# Side-chain choices in a minibinder for a MobA-like protein

The target is a MobA-like NTP transferase domain-containing protein from Roseovarius.

Target sequence: MRGRDKLLETVDGTPLLLRQTRRALTLGLPVLVTLPNETDMRAASLKPALAGLDTRAVPDAASGISASLRVAAHWAMEQGMDGLMIVLPDMPDLTAEDMQAVAALHADHPREVIRATDAQGRFGHPTLLPARLLPALITLGGDTGAREVIARETVRPCPLDGPRATLDLDTPEAWAAWRAAKG

Starting minibinder, 93 residues: MLSDADAARILEVLRSFGLSAELFPYEHPNGAIMAAPDDPEELDRDDYVDIYVFATDDGRFRAVAMEPNERAARRTYDRLDDLLAFLRAFLRQ

Co-folded model of the target and the binder:
Amino acid sequence: MRGRDKLLETVDGTPLLLRQTRRALTLGLPVLVTLPNETDMRAASLKPALAGLDTRAVPDAASGISASLRVAAHWAMEQGMDGLMIVLPDMPDLTAEDMQAVAALHADHPREVIRATDAQGRFGHPTLLPARLLPALITLGGDTGAREVIARETVRPCPLDGPRATLDLDTPEAWAAWRAAKG
Amino acid sequence: MLSDADAARILEVLRSFGLSAELFPYEHPNGAIMAAPDDPEELDRDDYVDIYVFATDDGRFRAVAMEPNERAARRTYDRLDDLLAFLRAFLRQ
């Protein structure tokens, strides 16, 4: 979630966070971006997309990424959503079509956890949690709670081409390799 | 923002029907209460229920009640007593 450089880095002139947010918005579904408290630079990068977007501060962002998931679960429950799709903005190859494929499987299997897989079958993102799991997410403490909830579930895979489901830009080396491969 | 007094009344009603209910004052902008069955095995049941209650930005009370295979019931009330009446009626079914 953190690393001001990586989410504000540009791809073809567009900050990565905004680029990936716009892709999610094309599905026509509600979209939430969670932000660390008083993160004005990330919020500022989203201004071109604000008309279609919800944002929320994460009151305990320093405690780990599960704090963002709890805020997102509250957001989904508040609206009575059937599920919650998790998309990480530092995964630059994920497309709107990838997100739509996961959403389509949810429509057919509404009580299952669905996770995209890469070409080697490794689970990654998007990950979709059915609504029945959201109460467990928001009542658990600590970083391991979200993983524990998912680990108890049978997961339906949604295969994606190549490394898209698992490739993230966590390091400067990953950024450099990704940019070089794009040419 | 849910006041402490309003939250206590909501929690009392939800808990009287056997639900595990908790106030989350910070994870929702105006504070929220979530109630669900306490037993994790009930999350897999076809008949589980969860209730999410919060204050709207304009000071009303909103409840979202979820059941499997049903559209969420969404209700907004100006008065807490009307929200509580809805919760009691919904949970008696």

The binder's strands lie against target helix residues H74, M77, E78, P135 and I138 and reach the loop at G80. Its second helix sits near the target's charged R111, R132 and E153. All structures and outcomes here come from computed predictions, not measurements. Each variant is built from and compared with the incumbent, the best design so far.

## The sheet and its adjoining loops

The first variant carries R74F, in the binder's fifth strand, where arginine hydrogen-bonds to the backbone of target Q79 and G80. Binding after this substitution is predicted to deteriorate sharply. The variant cannot be placed reliably on the target. Phenylalanine has no side-chain donor for backbone carbonyls, which may explain the loss. The starting design remains the incumbent.

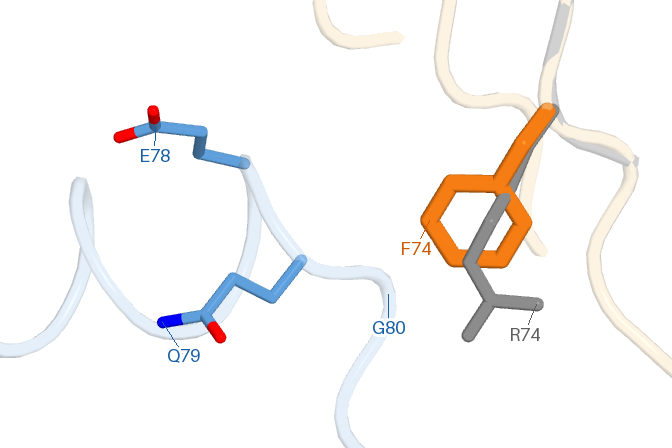
R74F, overlaid on the earlier pose, with the old side chain gray, the new one orange and target E78, Q79 and G80 blue. Throughout, dashed lines are the polar contacts of just the one model drawn; the discussion ignores those that don't recur across predictions.

Y48Q replaces a loop tyrosine that rests against target R132. Predicted binding under Y48Q is impaired. Glutamine only grazes R132 and P135, and a new salt bridge from binder D46 to target R111 does not compensate. The broad ring probably offers arginine a better packing surface, and Y48 stays.

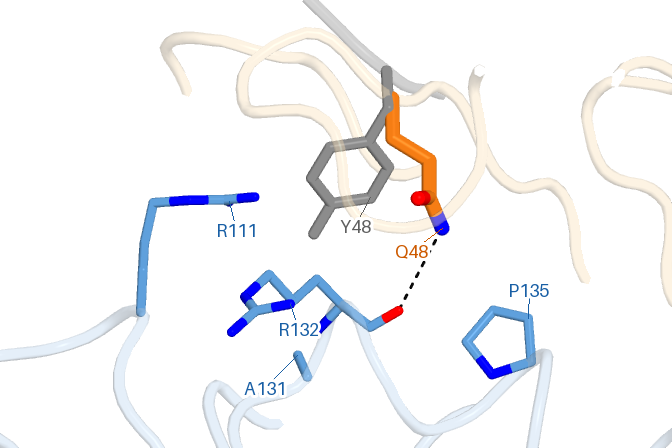
Y48Q beside target R111, A131, R132 and P135.

D50W changes a third-strand aspartate lying against target M77 and P135. Think of it as a predicted upgrade to binding. Tryptophan keeps those contacts and adds a hydrogen bond to the backbone of target A131. Methionine and proline offer a carboxylate little in return for the water it sheds, so a large ring likely suits them better. This variant becomes the incumbent.

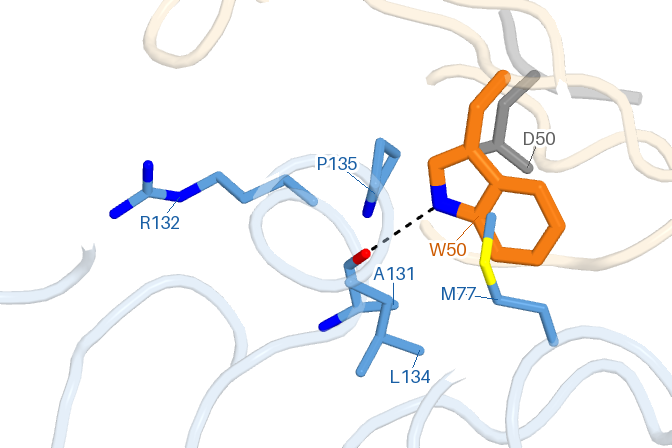
D50W among target M77, A131, R132, L134 and P135.

V64H alters a fourth-strand valine that touches target E78. The model estimates that binding is about unchanged. Histidine still meets E78 and hydrogen-bonds to the backbone of target M77, but backbone hydrogen bonds from binder D44 and R45 to target R111 disappear. Gains and losses may cancel, and V64 is retained.

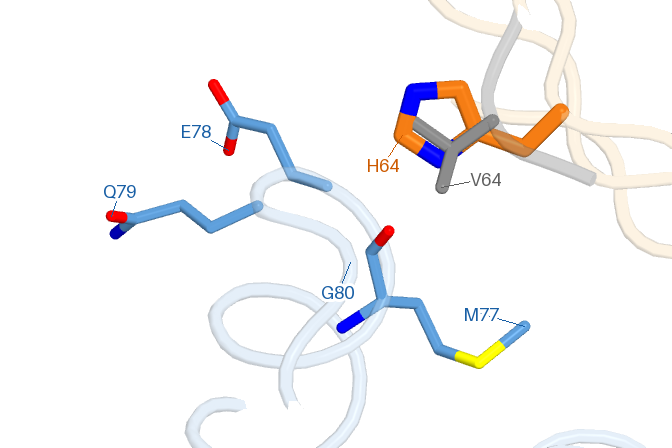
V64H near target M77, E78, Q79 and G80.

The next variant combines the loop substitutions Y26E and P68G. Y26 lies against target P59, while P68 has no lasting target contact. Predicted binding after the pair improves. E26 only brushes P59, and G68 target R111, but neighbouring binder N69 now packs against R111 and hydrogen-bonds to the backbone of target D82 and P110. Glycine may free the loop to settle there, although this comparison cannot separate the substitutions. Both enter the incumbent.

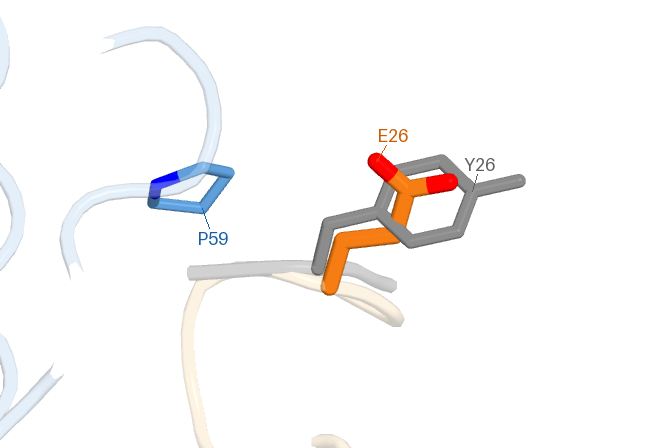
Y26E beside target P59.

## The second helix

D44F replaces a helix aspartate that forms a salt bridge with target R132 and a backbone hydrogen bond to R111, while sitting near the like-charged E153. Modelled binding under D44F is improved. Phenylalanine nestles against target L133, A136, L140, V149 and R152, with a backbone hydrogen bond to R132, and binder E41 gains a salt bridge to R152. Covering this largely nonpolar patch and relieving charge repulsion plausibly outweigh the lost ion pair. F44 is carried forward.

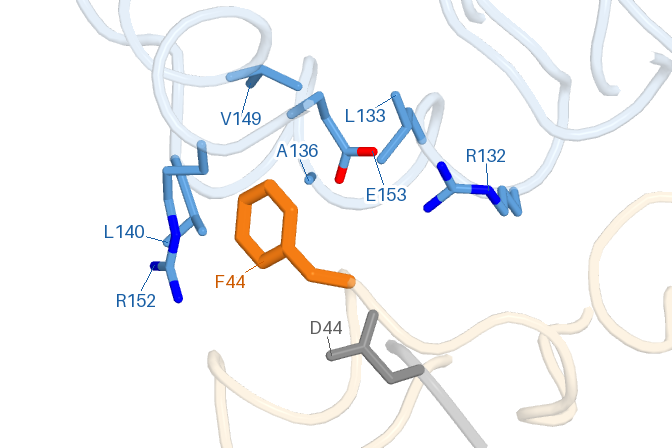
D44F, with the old binder overlaid on the new pose, among target R132, L133, A136, L140, V149, R152 and E153.

## Around target P59, H74 and G80

E26Y restores tyrosine where the incumbent's glutamate now rests on target P59. Think of it as neutral for predicted binding. Tyrosine makes the same contact, so this position appears tolerant. That points to P68G as the likelier source of the earlier paired gain, though the background has since changed. E26 stays.

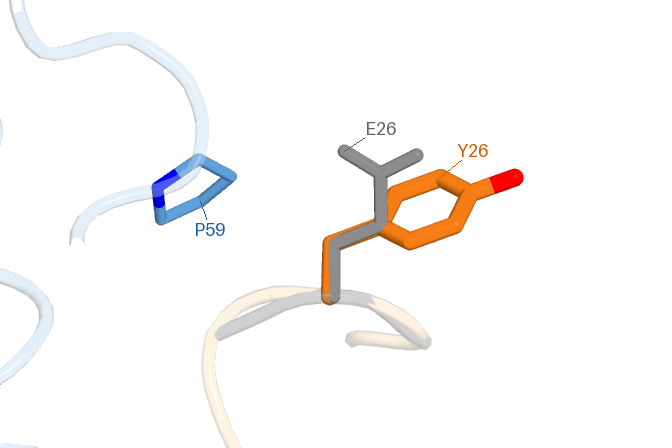
E26Y beside target P59.

M66H changes a fourth-strand methionine that covers target G80. The model estimates that binding is greatly diminished. Histidine finds no stable partner, and binder W50 loses its packing against target A131. Glycine leaves the target backbone exposed, and the shorter, more polar histidine may cover it poorly. M66 is kept.

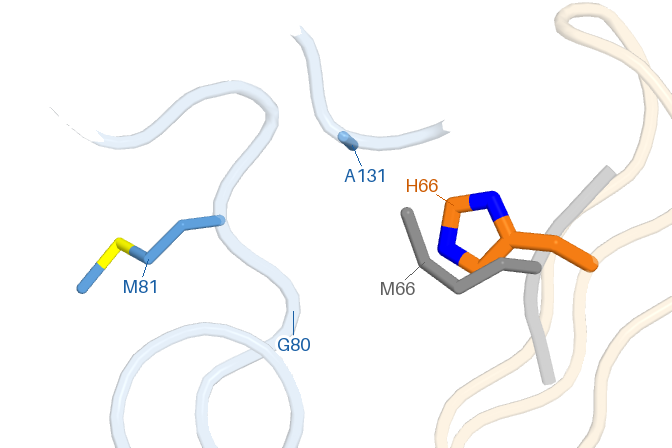
M66H near target G80, M81 and A131.

E27N replaces a loop glutamate lying against target H74. Binding after E27N is predicted to deteriorate. Asparagine still touches H74, so the local contacts do not explain the result. Elsewhere, binder F44 parts from target A136 and binder D46 loses its salt bridge to target R132, perhaps through a shift in pose. E27 remains.

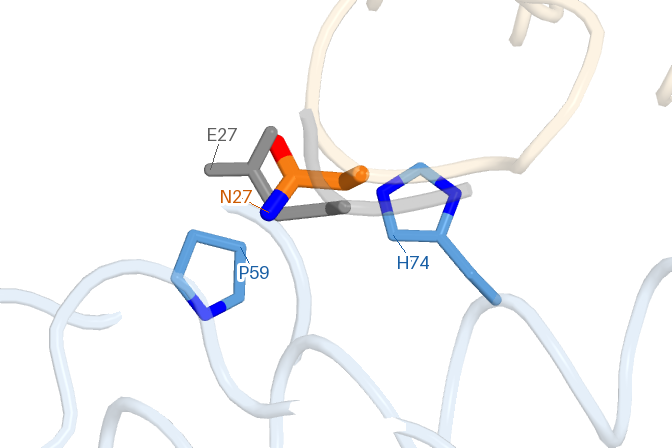
E27N with target P59 and H74.

M66Y returns to the methionine over target G80. Predicted binding under M66Y is preserved. Tyrosine packs against target G80 and A131 and hydrogen-bonds to the backbone of G80 and M81, while binder N69 loses its bond to target D82. Taken with M66H, this suggests that a ring is acceptable if it reaches the target surface. With no clear gain, methionine stays.

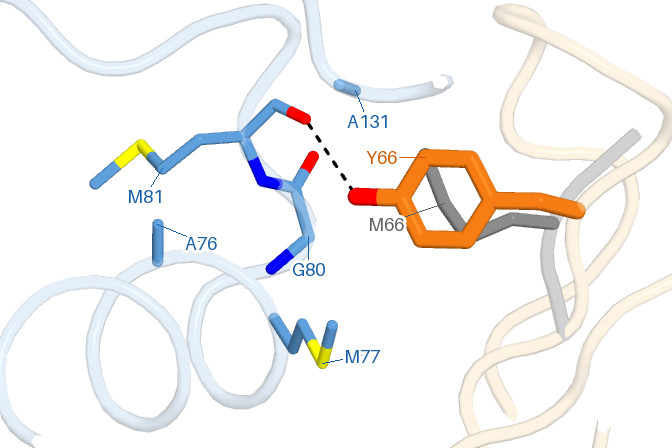
M66Y among target A76, M77, G80, M81 and A131.

F24S alters the first-strand phenylalanine that spans target H74 and I138. Think of it as a large predicted downgrade to binding. Serine scarcely reaches H74, and binder E26, W50 and M66 also lose packing contacts. The ring probably fills space between the target helices and helps seat the sheet. The incumbent keeps F24.

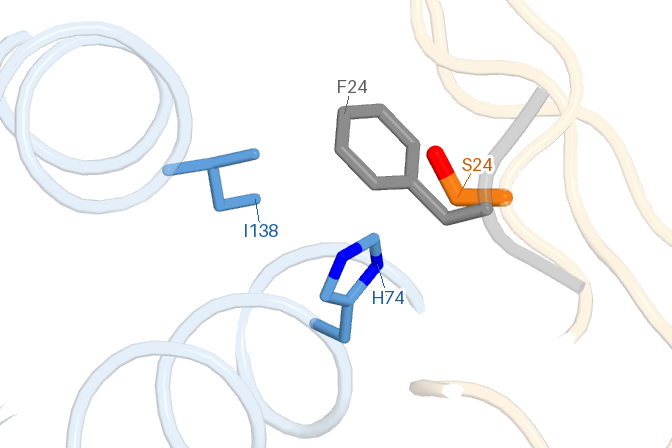
F24S with target H74 and I138.

## Facing the target's arginines

G68W replaces the loop glycine, which lightly touches target A131 and R132. The model estimates that binding is diminished. Tryptophan only skims target R111, and binder E41 loses its salt bridge to target R152. As with proline, the inference is that this loop benefits from glycine's conformational freedom. G68 is retained.

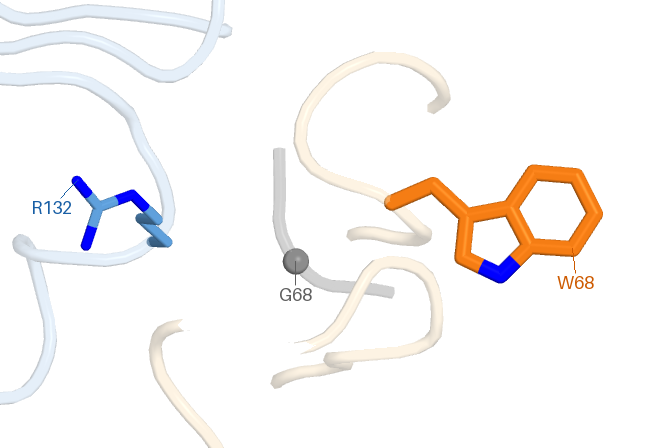
G68W near target R132.

R45M changes a loop arginine that makes only glancing contact with target R132. Predicted binding after R45M deteriorates severely. Methionine has no persistent target contact, and nearby binder L43 and F44 lose packing against target A136, T139 and L133 between them. Arginine's own contacts cannot explain so large an effect, though it may help position the second helix. R45 stays.

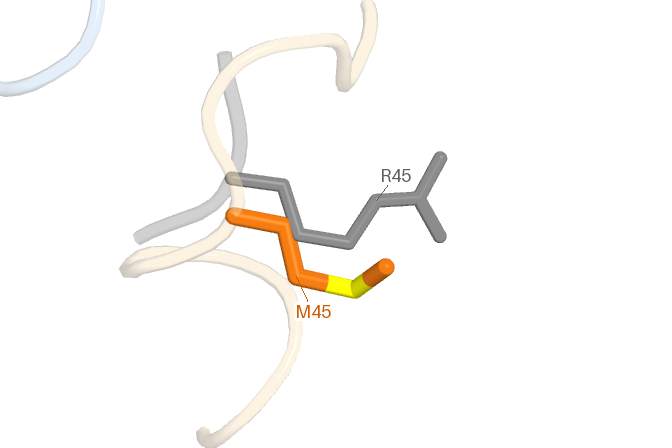
R45M, with no target residue close enough to draw.

E41N and D46E come together. In the second helix, E41 forms a salt bridge with target R152; in the following loop, D46 forms one with target R132 and leans on R111. Computed binding under the pair is impaired. N41 hydrogen-bonds to R152, while E46 merely grazes R111. Loss of the salt bridges is a plausible cause, but neither substitution can be singled out, and neither is kept.

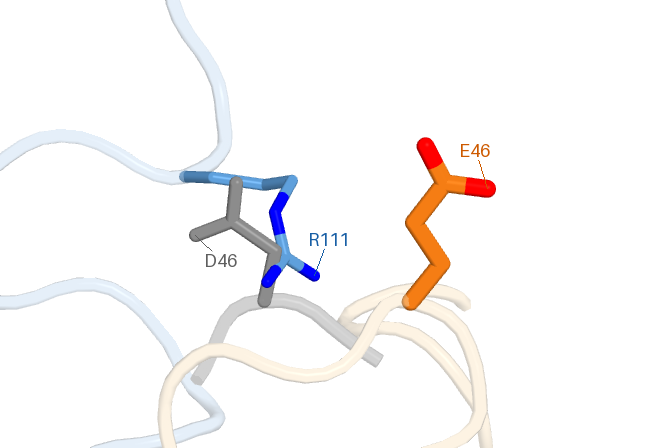
D46E near target R111, with the old binder overlaid on the new pose.

E41W changes only the glutamate paired with target R152. Think of it as a downgrade to expected binding. Tryptophan makes no lasting contact, and the bridge from binder D46 to target R132 also goes. Both variants that remove the charge at position 41 fare worse, which is consistent with a preference for an acid opposite R152. E41 remains.

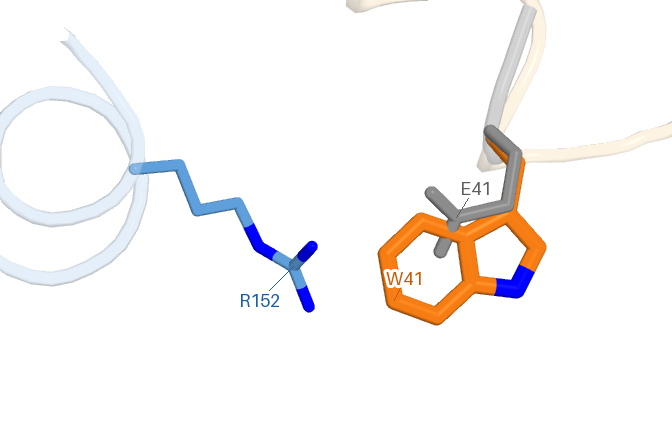
E41W beside target R152.

## The middle of the sheet

Y52M replaces a third-strand tyrosine that hydrogen-bonds to target H74 and lies across H74, M77 and E78. The model estimates that binding is sharply diminished, and it finds no dependable arrangement of the complex. Methionine lacks both the flat ring and the hydroxyl, and either loss could matter. Y52 is kept.

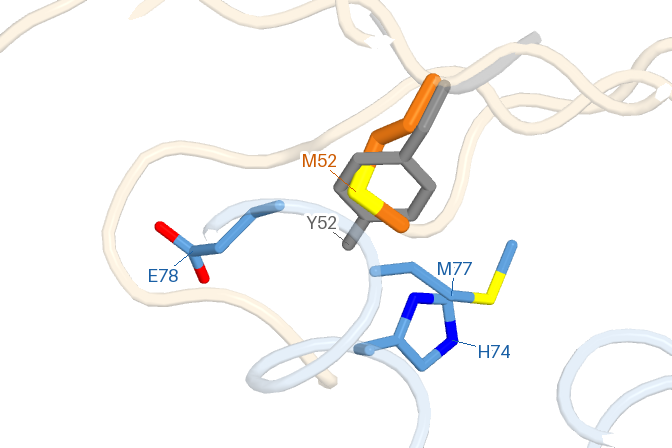
Y52M with target H74, M77 and E78.

A36V and F54Y alter a second-strand alanine just touching target P135 and a third-strand phenylalanine resting on target E78. Predicted binding after the pair remains comparable. Valine packs against P135 and tyrosine adds a hydrogen bond to the E78 backbone, but binder H28, F44 and M66 lose packing contacts. The changes may offset each other, and the incumbent stands.

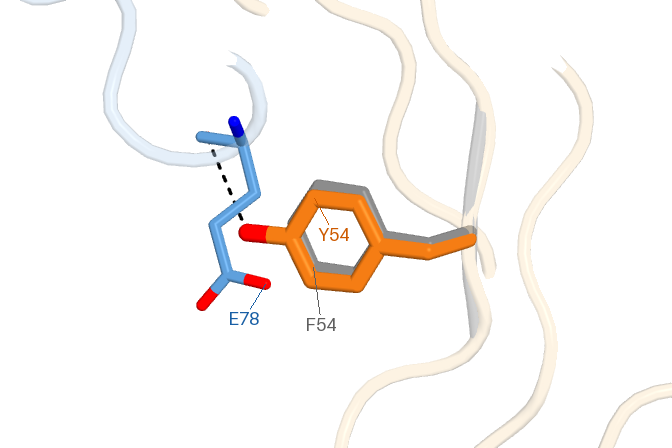
F54Y beside target E78.

## The whole interface

The best design carries Y26E, D44F, D50W and P68G. Its predicted binding is far better than that of the starting design, and its interface is modelled with confidence.

Final sequence: MLSDADAARILEVLRSFGLSAELFPEEHPNGAIMAAPDDPEELFRDDYVWIYVFATDDGRFRAVAMEGNERAARRTYDRLDDLLAFLRAFLRQ

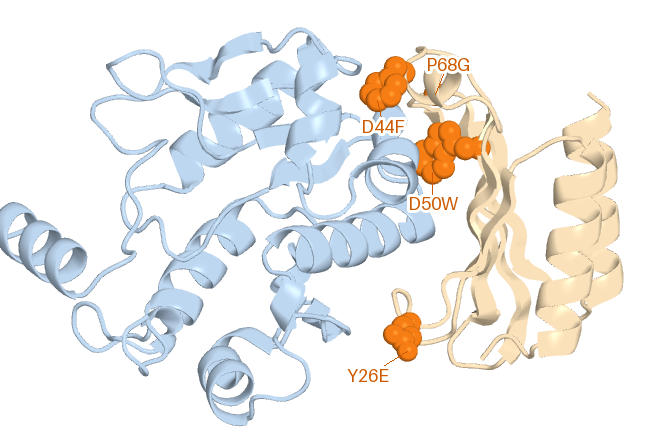
The final complex, with the target pale blue, the binder pale orange and side chains that differ from the start as orange spheres.

The predictions favor an aromatic binder face: F24 against target H74 and I138, Y52 across H74, M77 and E78, W50 over M77 and P135, and Y48 beside R132 and P135. On the second helix, they prefer phenylalanine to aspartate at position 44, facing target L133, L140 and V149. Position 66 does best with a side chain that reaches target G80, such as methionine or tyrosine.

Around this core, they favor acidic E41 and D46 opposite target R152 and R132, and apparently glycine at 68, beside the backbone-bonding N69. They also favor keeping binder E27, R45 and R74, although the final contacts do not fully account for these preferences. The changes to avoid are replacing the core rings with nonaromatic side chains, placing histidine at 66, removing those surrounding charges, and adding bulk at 41 or 68, where tryptophan finds little to pack against.